The target is toxin CcdB from Paracoccaceae: MSSQFDLYRDPQGGLLLVLQSDAVDTLDTRVFASVVPAGKGGISALDRLSVPLIFAEREYRVMLNLLGTARLGRMGERVGTYPHLRDQITRAFDLLYSGL

The starting nanobody, numbered sequentially along its chain, is: EVQLVESGGGLVQPGGSLRLSCAASGFTFRERFMYWVRQAPGKGLEWVSEIMHDGSYKKYPQSVRGRFTISRDNAKNTLYLQMNSLRPEDTAVYYCAKLRGTGGSGYFNDDNIVRGQGTLVTVSS

Computed backbone of the complex, before any changes:
Amino acid sequence: MSSQFDLYRDPQGGLLLVLQSDAVDTLDTRVFASVVPAGKGGISALDRLSVPLIFAEREYRVMLNLLGTARLGRMGERVGTYPHLRDQITRAFDLLYSGL
Amino acid sequence: EVQLVESGGGLVQPGGSLRLSCAASGFTFRERFMYWVRQAPGKGLEWVSEIMHDGSYKKYPQSVRGRFTISRDNAKNTLYLQMNSLRPEDTAVYYCAKLRGTGGSGYFNDDNIVRGQGTLVTVSS
């Protein structure tokens, strides 16, 4: 069973971080954020909507503006788990959702 | 080709210790969760431990928690299991394993793992 803040590598090689609370883990779908290499994409405006994450000694960004859903069987392999990012992710998600 | 070669098993008395090793090749070891699983005589596979790619996250079932410690050396592509305070019920063939990369959660059967030939641990007076 996947858990909140598990990192998956999907079949195409993309990285997905599970945002969905364990309180709703009976569903067969998961809400996730895309995780991209740190040197990619824009800058400035996205800094507050993203959170750094280290995977295999390289820096990535958890992109709270790049959300998606997938069924458990289509998420690929779990390659990490990052529960210690909860506060940072919550702050970025609050900015996205509530403006706070 | 993925290869996992376990070693370090043997006969030990109750209360004793053993350290298992697993040499890994044929995949990017430093990017994967790694696992120990075991199979007691006449039983199915039982998950024993897991470790995250950088070693910062480890998990154990209650049956071995506090007694077994998983570790890895990514420079040597090697996985370890330190087993302390061994009990007769720990007698099993121990396997180093990785997931095949399909489906995410809770799934230690031959359909979704790759394992080596195993190393026998016998705990007996």

All structures and binding effects here are predicted by computation, not measured in a laboratory.

The first trial, R30→I + G106→E, is predicted to bind more tightly than the start. In CDR1, R30 only grazes the target's A56, whereas isoleucine rests against both A56 and E57. Its compact hydrocarbon side chain plausibly suits that loop. Position 106, in CDR3, has no lasting contact before or after, though its contribution cannot be separated out. Both edits are kept, and this design becomes the reference.

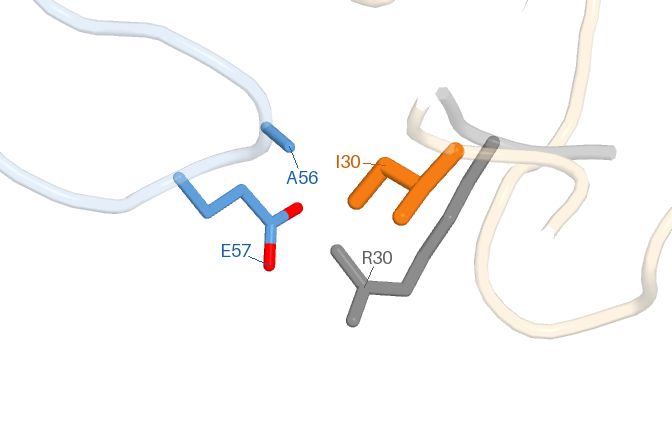
R30→I is shown with the old side chain gray, the new one orange, and target residues A56 and E57 blue. Each close-up shows one of several predicted models, with close polar atoms joined by dashes; the description keeps to bonds found in a majority of the models.

E31→L + Y107→N is predicted to bind far more weakly. E31 forms a salt bridge with the target's R9 and leans on its F55, while Y107 has no stable contact in the reference. The variant cannot be placed reliably, but losing the charge pair is a likely cause.

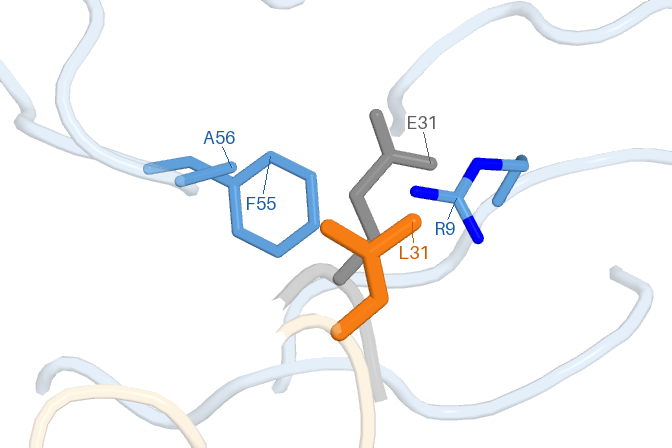
E31→L is shown with target residues R9, F55 and A56.

G101→A + G104→A is far inferior by the score and yields no trustworthy binding mode. G101 only brushes the target's G76 and E77, and G104 its M1, so lost contacts explain little. One of the added methyl groups may crowd or reshape CDR3.

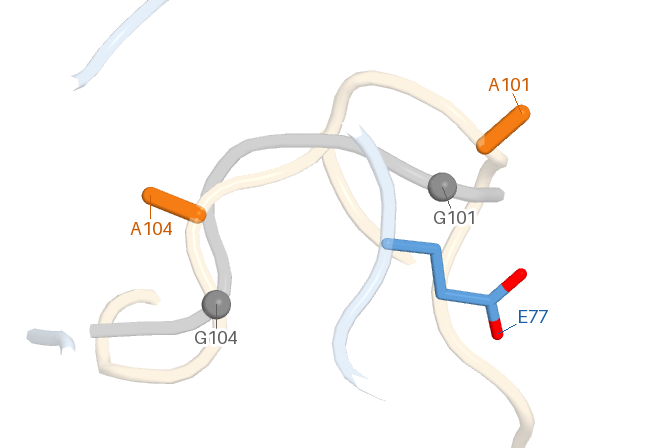
G101→A + G104→A appears with the target's E77.

With I30→K + S105→Y, the complex is predicted to be strongly destabilized, and its arrangement is uncertain. Lysine may give up isoleucine's fit against the target's A56 and E57. S105 has no steady partner in the reference, but a bulky ring there could also be at fault.

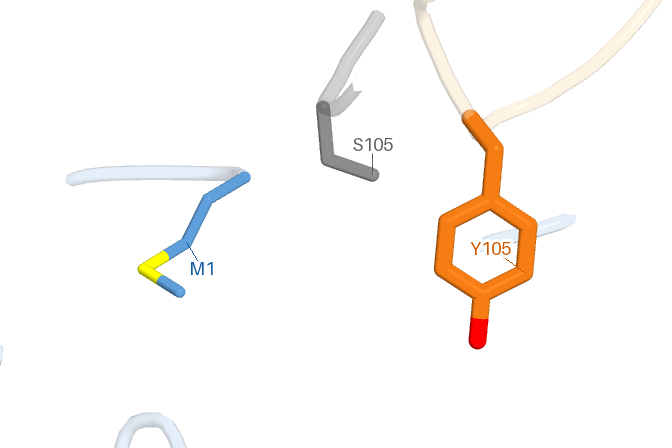
S105→Y is shown near the target's M1, with the variant laid onto the reference pose.

H53→F + G101→K is predicted to be very harmful, leaving no convincing pose. In CDR2, H53 lies against the target's F55 and hydrogen bonds to its Y82 and the backbone of A56. Phenylalanine keeps a ring but cannot make those bonds. That may matter, as may replacing the tiny G101 with a long lysine.

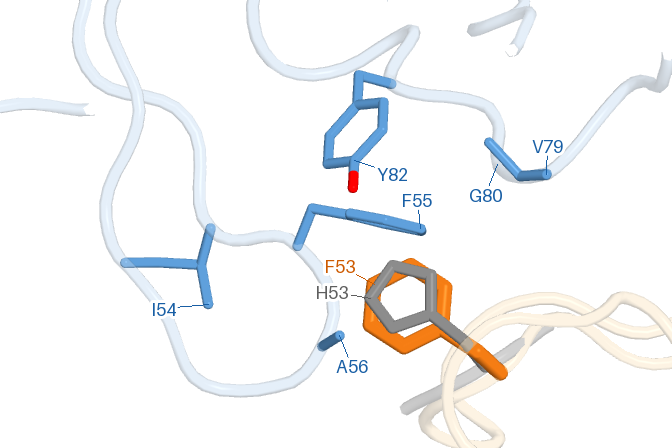
H53→F is shown among target residues including F55, A56 and Y82.

For I30→L + M52→N, the prediction is much weaker binding, with no dependable placement. M52 stretches across the target's G80, T81 and Y82, and asparagine may be too short to do so. Leucine also changes the branching presented to the target's A56 and E57, so either edit could be responsible.

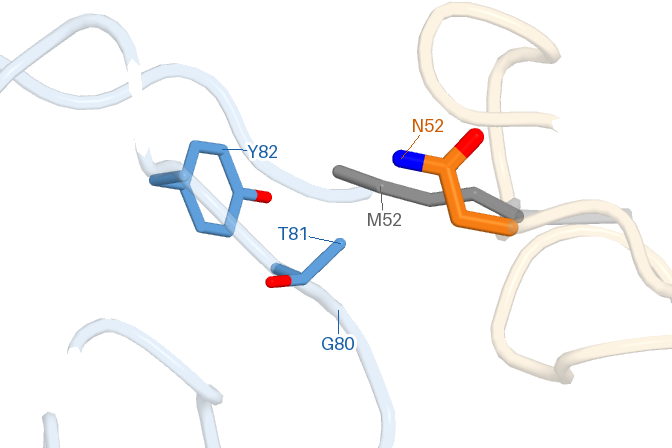
M52→N appears beside target residues G80, T81 and Y82.

G104→P is superior by the score and joins the reference. Glycine skims the target's M1, and proline has no persistent contact in this model, so contacts do not explain the gain. Proline restricts the backbone and may hold the glycine-rich CDR3 in a useful shape.

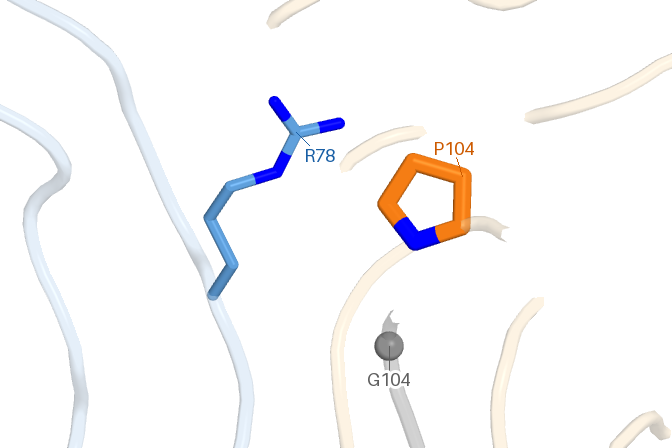
G104→P is shown with the target's R78, the old binder laid onto the new pose.

I30→W + E31→Y is predicted to bind more weakly. Tryptophan keeps contact with the target's A56 but loses E57, while tyrosine stays against the target's F55 without the salt bridge to R9. H53 also loses its hydrogen bond to the target's Y82. Elsewhere, the binder's F33 and P104 gain packing with the target's T81 and Y8, respectively, and G103 forms a backbone hydrogen bond with the target's G76. These gains apparently do not cover the losses.

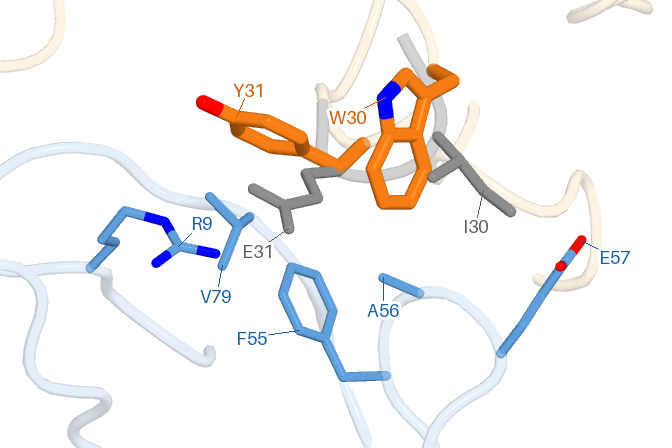
I30→W + E31→Y is shown with target residues R9, F55, A56, E57 and V79.

E31→R + G103→A is predicted to destabilize the complex greatly. No reliable structure emerges, but arginine would face the target's R9 with a like charge, probably turning attraction into repulsion. G103 has no steady contact in the reference, although alanine could still disturb the loop.

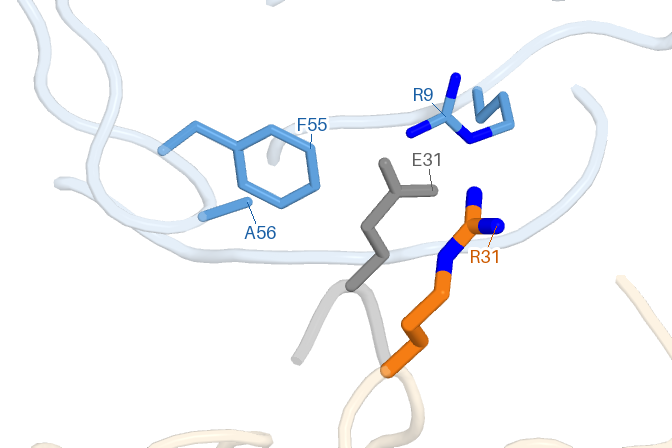
E31→R appears with target residues R9, F55 and A56.

By the score, I30→H + G101→Y is far inferior, and the binder finds no clear position. A polar ring may fit the target's A56 and E57 less well than isoleucine, and tyrosine may lack room where G101 just reaches the target's E77.

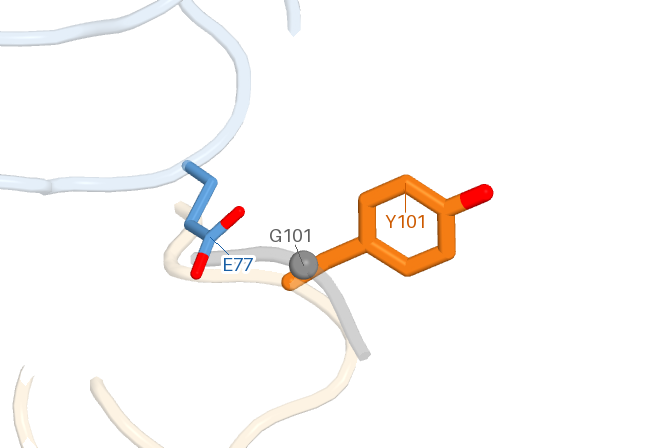
G101→Y is shown with the target's E77.

R32→H + L99→N is predicted to be helpful. Both positions face the target's E77. Arginine's salt bridge and packing there give way to a histidine hydrogen bond, while asparagine settles against the glutamate that leucine hardly reaches. The binder's E106 also comes to rest on the target's M1. Compact polar groups may surround E77 better, though neither edit is tested alone. Both enter the reference.

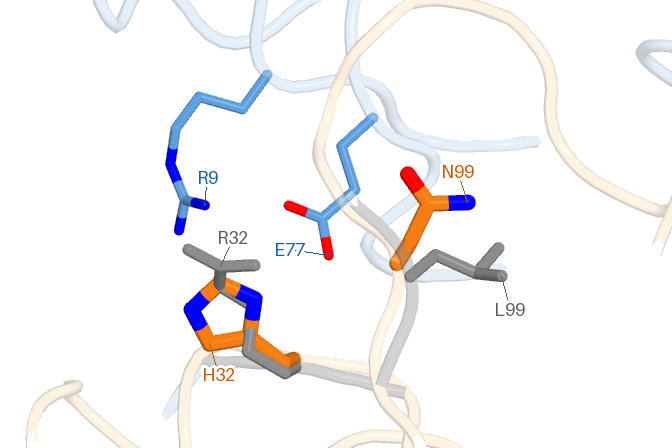
R32→H + L99→N is shown with target residues R9 and E77.

I30→R + G101→E is predicted to bind much more weakly. Arginine retains only a glancing touch on the target's A56, and H53 loses its hydrogen bond to that residue's backbone. E101 puts a negative charge near the target's E77, where repulsion is likely. New contacts, F33 against the target's T81 and a hydrogen bond from Y35 to its R78, do not rescue the design.

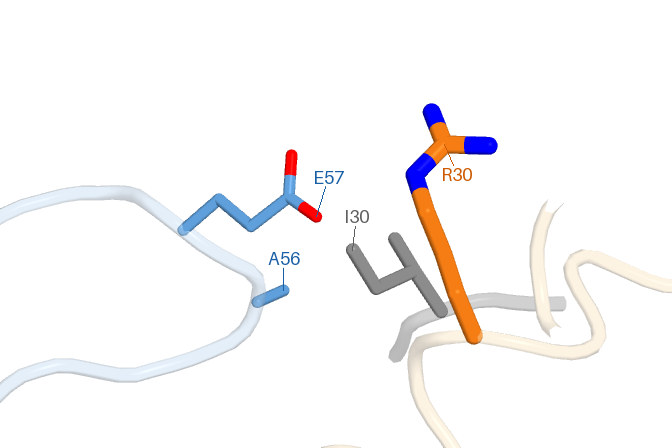
I30→R appears beside target residues A56 and E57.

M52→Q is predicted to be harmless but brings no clear gain, so the reference keeps methionine. Packing across the target's G80, T81 and Y82 is exchanged for a hydrogen bond to the T81 backbone. Glutamine is about as long as methionine, so reach may matter more here than hydrophobicity.

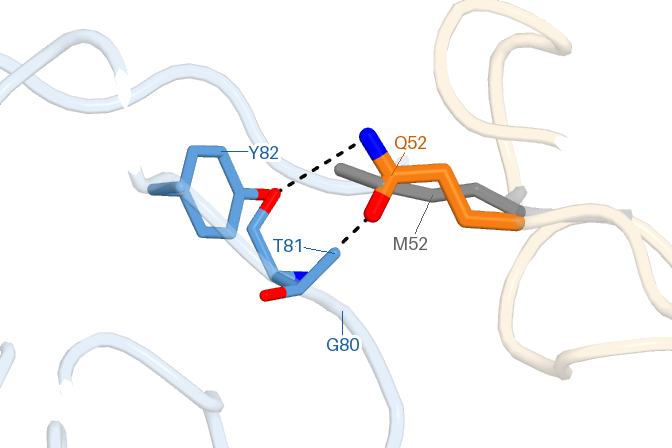
M52→Q is shown with target residues G80, T81 and Y82.

I30→V + G101→K comes out far inferior by the score. Valine still sits against the target's A56 and E57, while lysine loses glycine's light contact with G76 and E77 and forms no salt bridge. This points tentatively to position 101, although the contacts hardly explain so large a drop.

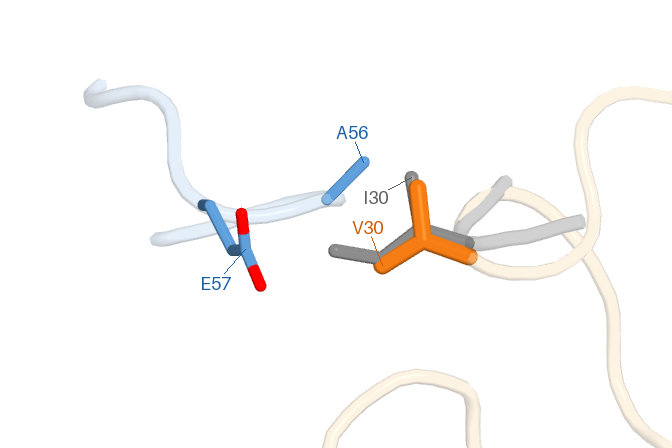
I30→V is shown with target residues A56 and E57.

I30→R + D110→E is predicted to be very harmful. Position 110 has no stable target contact with either acid. Arginine gives up the packing against the target's A56 and E57 and approaches its positively charged R58, making position 30 the likelier cause.

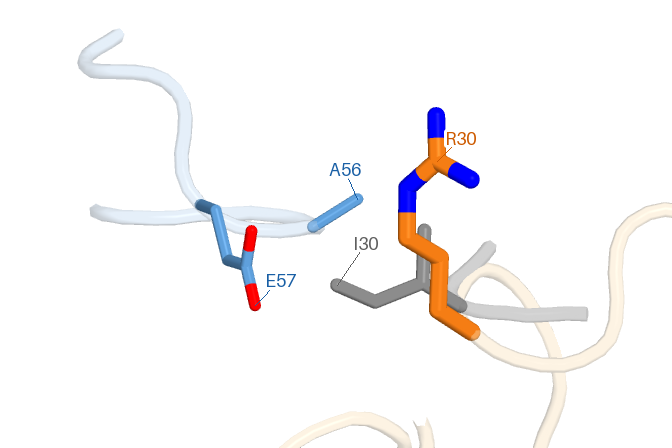
I30→R is drawn with the target's A56 and E57.

Tried again on the current reference, I30→H + G101→Y is predicted to bind far more weakly. It again has no credible pose. The revised contacts around the target's E77 evidently do not make this pair of ring substitutions tolerable.

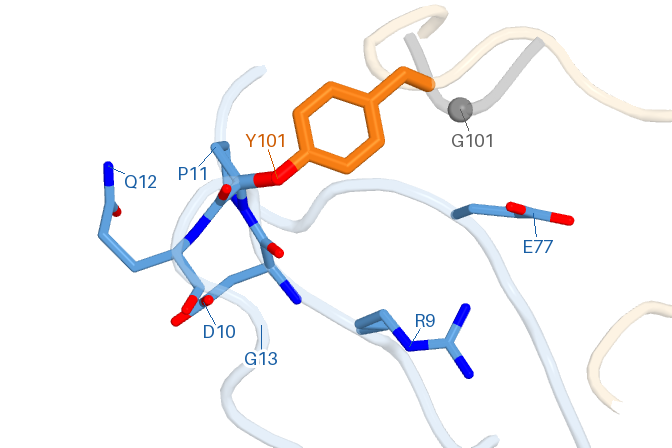
G101→Y is shown with the target's E77 and its stretch from R9 to G13.

The best design overall carries R30→I + R32→H + L99→N + G104→P + G106→E. It is far superior to the start by the score, and its interface is predicted with moderate confidence.

Its sequence is: EVQLVESGGGLVQPGGSLRLSCAASGFTFIEHFMYWVRQAPGKGLEWVSEIMHDGSYKKYPQSVRGRFTISRDNAKNTLYLQMNSLRPEDTAVYYCAKNRGTGPSEYFNDDNIVRGQGTLVTVSS

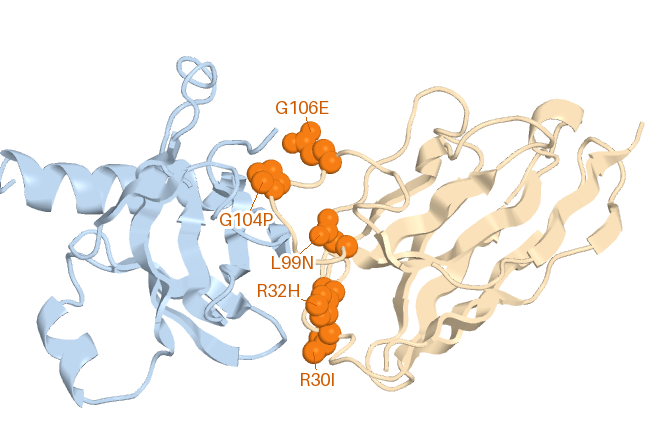
The whole final complex is shown with the target pale blue, the binder pale orange, and side chains that differ from the start as orange spheres.

Against this target, the predictions favor isoleucine at binder position 30 for the A56–E57 loop, and glutamate at 31 for the target's R9 and F55. They favor compact polar residues, H32 with N99, around the target's E77. Position 52 takes a long side chain, methionine or glutamine, near the target's T81, and H53 supplies both a ring and hydrogen bonds. Untested binder residues complete the strand contacts: F33 covers the target's R78 to G80, E50 pairs with R78, and Y57 lies on T81.

In CDR3, the predictions favor keeping G101 and placing proline at 104. In the final model, P104 meets the target's Y8 and L72, G103 bonds backbone to backbone with its G76, and E106 packs against its M1 and hydrogen bonds to that backbone.

They argue against positive charge at binder positions 30 and 31, negative charge near the target's E77, and, more broadly, replacing G101. Every such edit comes paired with another, so these cautions are inferences from the pattern across trials.